# Side-chain substitutions in a nanobody against a putative gamma-glutamylcyclotransferase

The target is a putative gamma-glutamylcyclotransferase from Euphyllophyta.

Target sequence: MSLKVNCGDTHNVFVYGSLLADEVVHVLLKRVPSTAPATLQHYHRFKIKDRVYPTILPVQNKKVTGRVLLDISGVELDILDEFEDVEYTRRDVEVSLMQNSEKLRVHAYVWSNPNDPNLYGEWDFEFTRMISSR

Starting nanobody, numbered sequentially rather than by an antibody scheme: QVQLVESGGGMVQPGGSLRLSCAASGFTVSDYQMSWVRRAPGKGPEWVSDILKSGRIIYYADSVKGRFTISRDNAKNTLYLQMNSLKPEDTALYYCVKISGKQFLFELSWGQGTQVTVSS

Structure prediction before any mutation:
């Protein structure tokens, strides 16, 4: 299967964890795309037992605050898919942009196992990522 | 315990070649995005090349495209960087880097580095 060359197709991706950090995005994509703060209704951001990273699943009357990475290429979306791997499934969702309440359909990475007993609580972004440098 | 041990650096004349190796232990290289990062004297880190989990997606910095080739040997759990047509500006300490963090444990594991020096 050859990778499509996609000069005109762009994607928007809602992120809610470490991809909120421009440094992380830069390591993965080698650039920092334009972003827009957004909310995703009827989802909840869970902690995962024995992991320092969150996930989301649908939960009535909850919301997740994050941001949209704008104008992501097909190649960049493939990079994000490999980074998220099989624990997350990419879904089409609708977010509200915080600046103007505009609704936007975007991709989001949602936990692949909706009945996972290891999900609990609420994940807070101030939980610091670790970066080793030399 | 995760360990990354780089080797294959040394002194070489402009136009020469070197092959860097990174022997990994404590994890399987094909389960992670692996990178080569170099740090020239007085400079910040430069991401030279990446190979993603599947091996289908490979990145090269513009400064090395066409001259460097990243690869891995999954049976030996080893990452490689073939460097051809070396230039003085390729002089740097080269690190093998494991990128961890599915969504949000963004963690870089670094080797100790191997020195590459390109000079007449």
């Amino acid at each position: 299967m050859s990778l499509k060359v996609n000069c005109g197709d762009t994607h928007n991706v809602f992120v809610y964890g470490s991809l909120l950090a421009d440094e992380v995005v830069h390591v993965l994509l080698k650039r920092v795309p334009s972003t827009a703060p957004a909310t995703l209704q009827h989802y909840h951001r869970f902690k995962i037992k024995d992991r320092v990273y969150p996930t989301i699943l649908p939960v009535q009357n909850k919301k997740v605050t994050g941001r949209v990475l704008l104008d992501i290429s097909g190649v960049e979306l493939d990079i994000l898919d490999e980074f998220e791997d099989v624990e997350y499934t990419r879904r089409d969702v609708e977010v509200s942009l915080m600046q103007n309440s505009e609704k936007l359909r975007v991709h989001a990475y949602v936990w692949s196992n909706p009945n996972d007993p290891n999900l609990y609580g609420e994940w807070d972004f101030e939980f610091t990522r670790m970066i080793s440098s030399r | 315990q995760v360990q990354l041990v780089e080797s294959g650096g040394g002194m070489v004349q402009p136009g020469g070649s070197l092959r860097l190796s990174c022997a990994a232990s404590g994890f399987t290289v094909s389960d992670y995005q692996m990178s080569w990062v170099r740090r020239a004297p007085g400079k910040g880190p430069e991401w030279v090349s990446d190979i993603l989990k599947s091996g289908r997606i490979i990145y090269y910095a513009d400064s090395v495209k066409g001259r460097f080739t990243i690869s891995r040997d999954n049976a030996k759990n080893t990452l490689y960087l073939q460097m051809n047509s070396l230039k003085p500006e390729d002089t740097a300490l080269y690190y093998c880097v494991k990128i961890s963090g599915k969504q949000f444990l963004f963690e870089l594991s670094w080797g100790q580095g191997t020195q590459v020096t390109v000079s007449s």

All structures and binding outcomes here are computed predictions, not measurements.

## Trial 1: G101W

The starting design serves as the first reference. G101W places a bulky indole in CDR3, where Gly101 only grazes target Phe83. The substitution is predicted to be harmful. No reliable model of the complex emerges, but the loop may need the small size or backbone freedom of glycine.

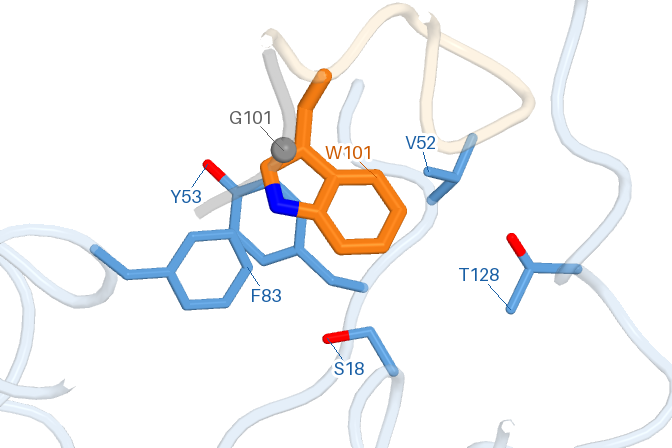
G101W near target Ser18, Tyr53 and Phe83, with the old side chain gray, the new one orange and target residues blue. Throughout, dashed lines are the polar contacts of just the one model drawn; the text counts only contacts that most of the models share.

## Trial 2: Y59Q and Q103H

Tyr59 in CDR2 rests against target Lys30. Gln103 in CDR3 lies among target Tyr16, Glu84 and Tyr88, hydrogen bonding to Glu84 through its side chain and to Ser18 and Glu84 through its backbone. Changing them to glutamine and histidine, respectively, is predicted to be harmful. The binding mode becomes uncertain, and either substitution could be responsible.

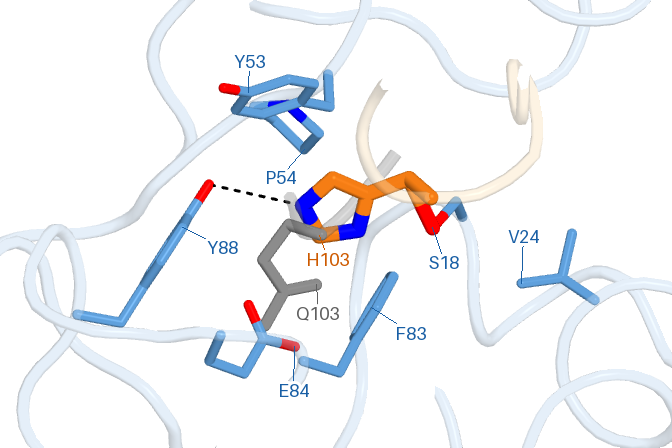
Q103H among target Ser18, Tyr53, Glu84 and Tyr88.

## Trial 3: Q103K

Here Gln103 alone changes, giving a positive charge to the side chain that bonds with target Glu84. This is predicted to be very harmful. Although a nearby acid might seem to invite lysine, the variant has no dependable placement, suggesting that the site accommodates a long cation poorly.

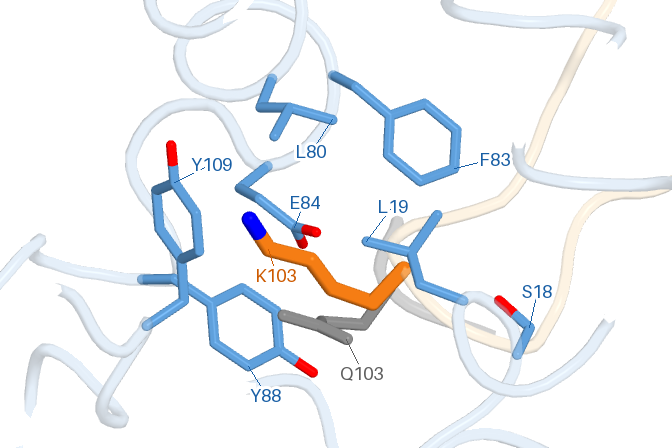
Q103K superimposed on the reference pose, with target Ser18, Leu19, Glu84 and Tyr88.

## Trial 4: Y59F

Y59F removes just the hydroxyl from the CDR2 ring lying against target Lys30. Even this small deletion is predicted to be harmful, and it leaves the bound geometry in doubt. Tyr59 makes no modelled hydrogen bond to the target, so the contacts do not explain the preference.

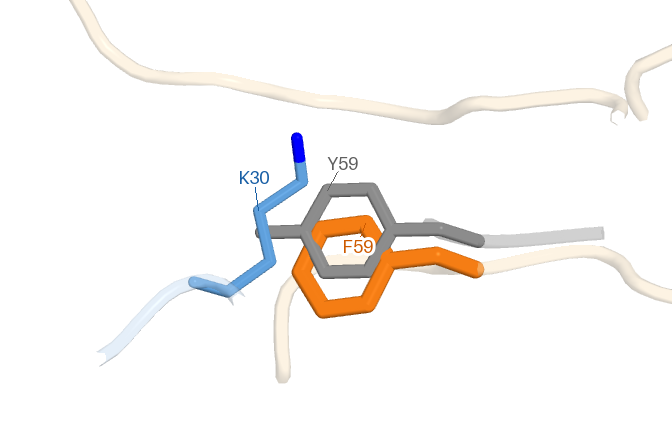
Y59F beside target Lys30.

## Trial 5: K102N and Q103E

In CDR3, Lys102 leans on target Tyr53 and forms a salt bridge with Asp85, while its neighbor Gln103 bonds to target Ser18 and Glu84. K102N removes a positive charge and Q103E adds a negative one. The pair is predicted to be helpful, and the variant becomes the reference.

Asn102 contacts target Tyr53 and Tyr88, and its backbone bonds to Ser18. Glu103 accepts hydrogen bonds from the backbone of target Tyr16 and Gly17. Backbone NH groups are good partners for a carboxylate, which may offset both repulsion from target Glu84 and the lost salt bridges, including that of binder Arg56 with target Glu82. Neither substitution can be credited alone.

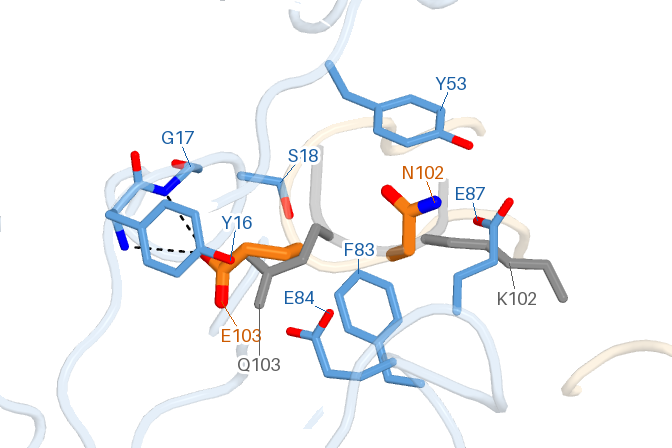
K102N and Q103E with target Tyr16, Gly17, Ser18, Tyr53 and Glu84.

## Trial 6: N102W and F104L

N102W enlarges the residue beside target Tyr53 and Tyr88, while F104L removes a CDR3 ring that meets target Tyr53 and Pro54. Together they are predicted to be very harmful. No credible complex results, so possible crowding by tryptophan cannot be separated from the effect of leucine.

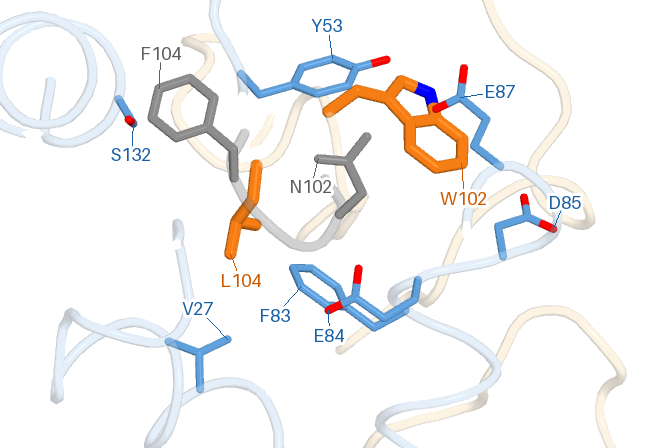
N102W and F104L overlaid on the reference pose, near target Tyr53, Phe83, Glu84 and Glu87.

## Trial 7: G101L and N102Y

Both substitutions add bulk to CDR3, at the glycine skimming target Phe83 and the asparagine adjoining target Tyr53 and Tyr88. A strongly harmful effect is predicted. The new contacts cannot be assigned, though limited room in this stretch would also fit the result for G101W.

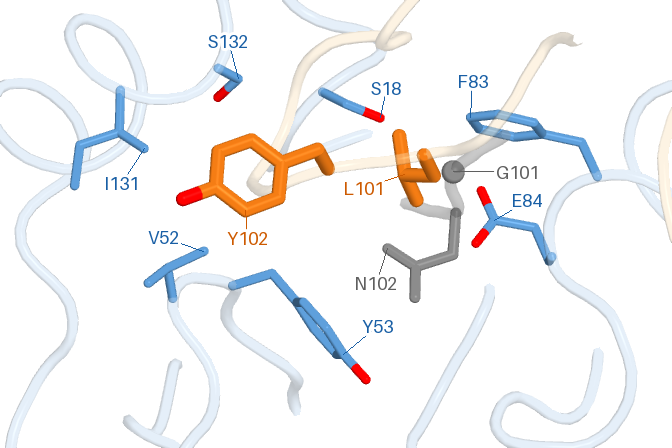
G101L and N102Y placed on the reference pose, with target Ser18, Tyr53, Phe83 and Glu84.

## Trial 8: N102V

N102V exchanges the amide beside target Tyr53 and Tyr88 for a branched hydrocarbon of similar size. It is predicted to be harmful. Val102 still touches target Tyr53 but loses Tyr88 and the backbone bond to Ser18. Elsewhere, binder Ile99 leaves target Val27, and binder Arg56 regains its salt bridge with target Glu82. Branching close to the backbone may alter how the loop sits.

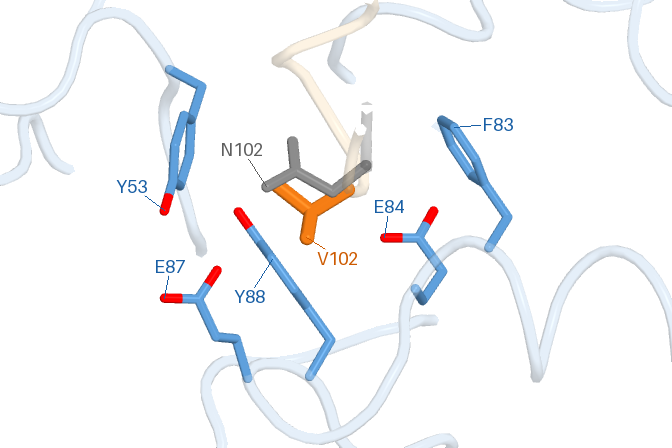
N102V among target Tyr53, Glu84, Glu87 and Tyr88.

## Trial 9: N102G

N102G deletes the side chain that meets target Tyr53 and Tyr88. The deletion is predicted to be very harmful, and no trustworthy pose remains. Avoiding bulk is apparently not enough: asparagine may supply packing and restraint that glycine lacks.

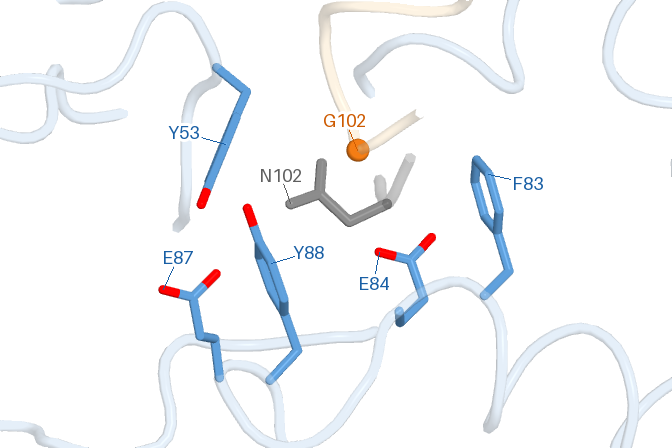
N102G with target Tyr53, Phe83, Glu87 and Tyr88.

## Trial 10: L105F

Leu105 in CDR3 touches target Val52 in the reference. Replacing it with phenylalanine is predicted to be helpful, and L105F is carried forward. The new ring lies against target Tyr53 instead, while binder Glu103 loses its packing with target Glu84. An aromatic face plausibly complements the tyrosine better than a branched aliphatic group does.

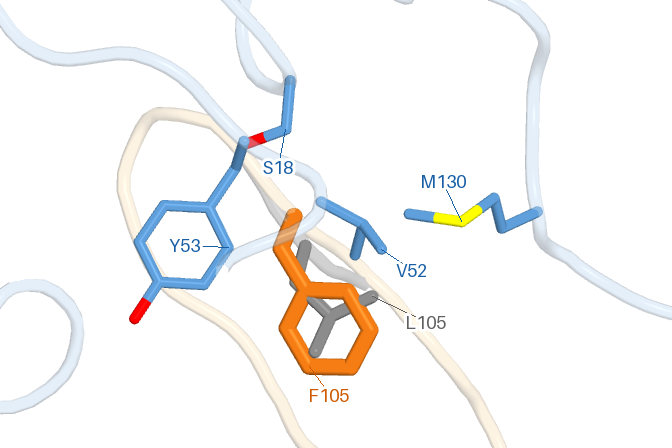
L105F near target Val52, Tyr53 and Met130.

## Trial 11: I57V

Ile57 in CDR2 reaches Asp78 and Ile79 on a target helix. Shortening it by one carbon is predicted to be harmful. Val57 keeps no stable contact with the target, and the backbone of binder Ser54 loses its bond to target Glu82. Binder Lys53, Arg56 and Ile58 gain contacts along the helix, but these seem not to compensate for the lost reach.

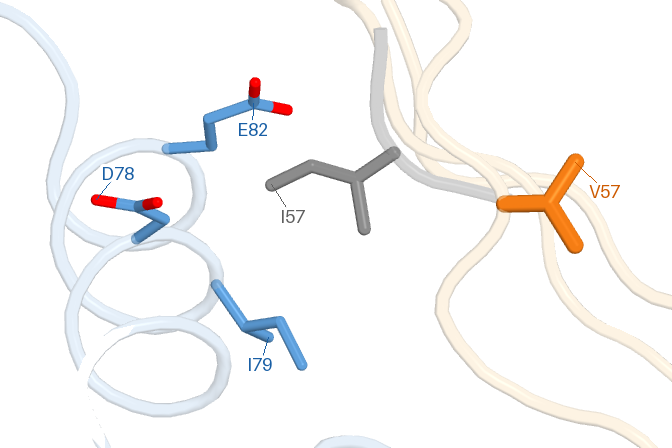
I57V facing target Asp78, Ile79 and Glu82.

## Trial 12: Q33W

Q33W puts an indole in CDR1, where Gln33 makes only glancing contact with target Val27 and Leu28. The substitution is predicted to be harmless but brings no clear gain, so the reference stands. Trp33 settles against target Leu28, Ile79 and Phe83, and binder Ile57 picks up target Glu82. Binder Ile99, however, parts from target Val27, so gains and losses may cancel.

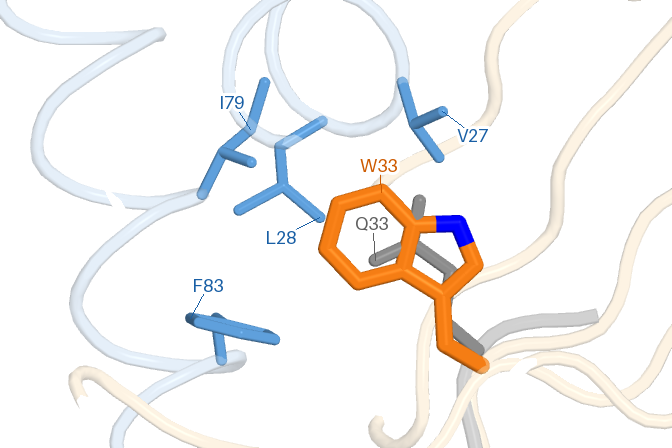
Q33W with target Val27, Leu28, Ile79 and Phe83.

## Trial 13: N102G

N102G is now made in the reference carrying Phe105, where Asn102 touches target Tyr88 and bonds through its backbone to target Ser18. It is again predicted to be harmful, though less severely. Gly102 retains the backbone bond but loses target Tyr88, and binder Ile99 loses target Val27, while binder Glu103 and Phe105 gain some packing. Valine also loses Tyr88, which suggests that this contact is part of asparagine's value.

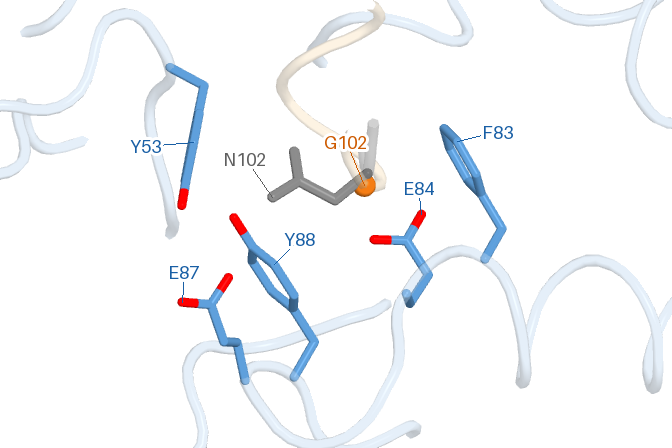
N102G beside target Tyr53, Glu84, Glu87 and Tyr88.

## Trial 14: L52R and I57V

Leu52 in CDR2 covers target Ile79 and Glu82, next to where binder Ile57 meets target Asp78 and Ile79. Introducing arginine and valine, respectively, is predicted to be harmful. Arg52 forms a salt bridge with target Glu82 but gives up Ile79, and Val57 again falls out of steady contact. Binder Lys53 and Ser54 both lose hydrogen bonds to that glutamate. The ion pair may displace an existing network, although I57V alone could account for the outcome.

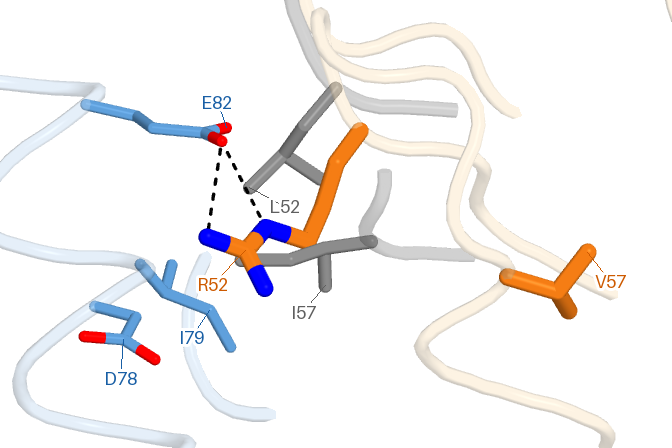
L52R and I57V opposite target Asp78, Ile79 and Glu82.

## Trial 15: L52K and N102I

L52K charges the side chain over target Ile79 and Glu82, and N102I makes the one beside target Tyr88 branched and nonpolar. The combination is predicted to be very harmful. Its structure is too uncertain to interpret; isoleucine may share the drawback of valine at binder position 102, but lysine could also contribute.

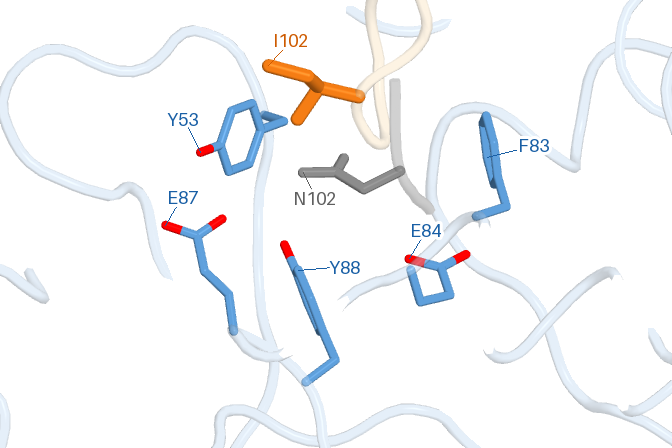
N102I near target Tyr53, Glu84, Glu87 and Tyr88.

## Trial 16: F104S

Phe104 in CDR3 is surrounded by target Tyr16, Tyr53, Pro54, Thr55 and Tyr88. F104S replaces its ring with a hydroxyl. The substitution is predicted to be very helpful and enters the reference.

Ser104 hydrogen bonds to target Arg51, while its backbone bonds to target Tyr88 and the main chain of Tyr53. Binder Glu103 gives up a backbone bond to target Ser18, but its carboxylate now also reaches the main chain of Ser18 and Leu19. Binder Asn102 gains contact with target Glu84, whereas binder Phe105 and Trp110 leave target Tyr53 and Arg134, respectively. The smaller residue probably lets CDR3 reseat, exchanging nonpolar contact for well-aligned hydrogen bonds.

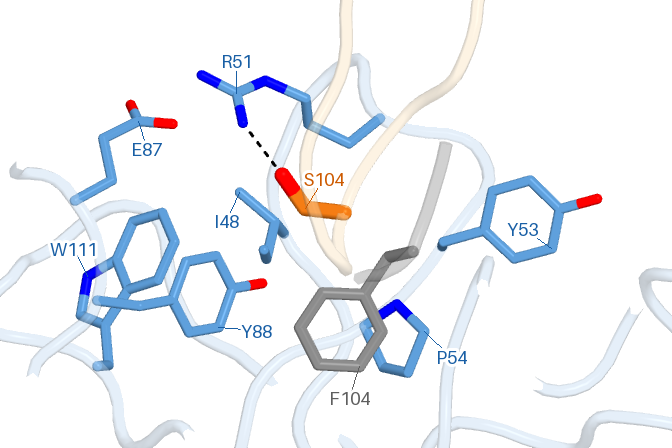
F104S among target Arg51, Tyr53, Pro54 and Tyr88.

## The resulting design and the target's preferences

The best design of the series combines K102N, Q103E, F104S and L105F, and its predicted binding is far better than that of the start.

Final sequence: QVQLVESGGGMVQPGGSLRLSCAASGFTVSDYQMSWVRRAPGKGPEWVSDILKSGRIIYYADSVKGRFTISRDNAKNTLYLQMNSLKPEDTALYYCVKISGNESFFELSWGQGTQVTVSS

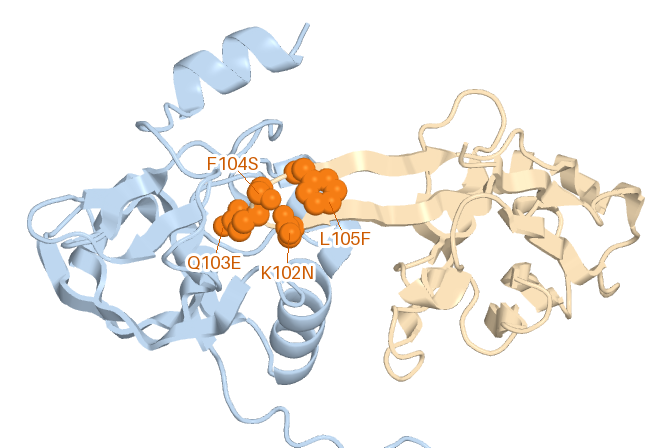
The whole final complex, with the target pale blue, the binder pale orange and side chains that differ from the start as orange spheres.

The predictions favor a CDR3 that engages the backbone of the target's loops. At its center is Glu103, whose carboxylate is held by the target main chain from Tyr16 to Leu19. Around it, the binder does best with a minimal Gly101, an amide-bearing Asn102 that touches target Tyr88 and bonds to Glu87, and a small, polar Ser104. Aromatic rings follow: Phe105 ends up against target Arg51, and Phe106, never varied, covers target Val24, Val27 and Phe83.

In CDR2, the favored design keeps aliphatic Leu52 and Ile57 over target Ile79, with binder Lys53 and Ser54 bonding to target Glu82 and the lysine also pairing with target Asp85. Target Lys30 is held by binder Asp50, Tyr59 and framework Trp47.

The predictions argue against bulk at binder position 101, glycine or valine at 102, lysine at 103, a shorter side chain at 57 and loss of the hydroxyl at 59. Extra hydrophobic contact or a nearby opposite charge is no assurance of a gain on this surface, where the fit of polar groups to the target backbone appears to matter more.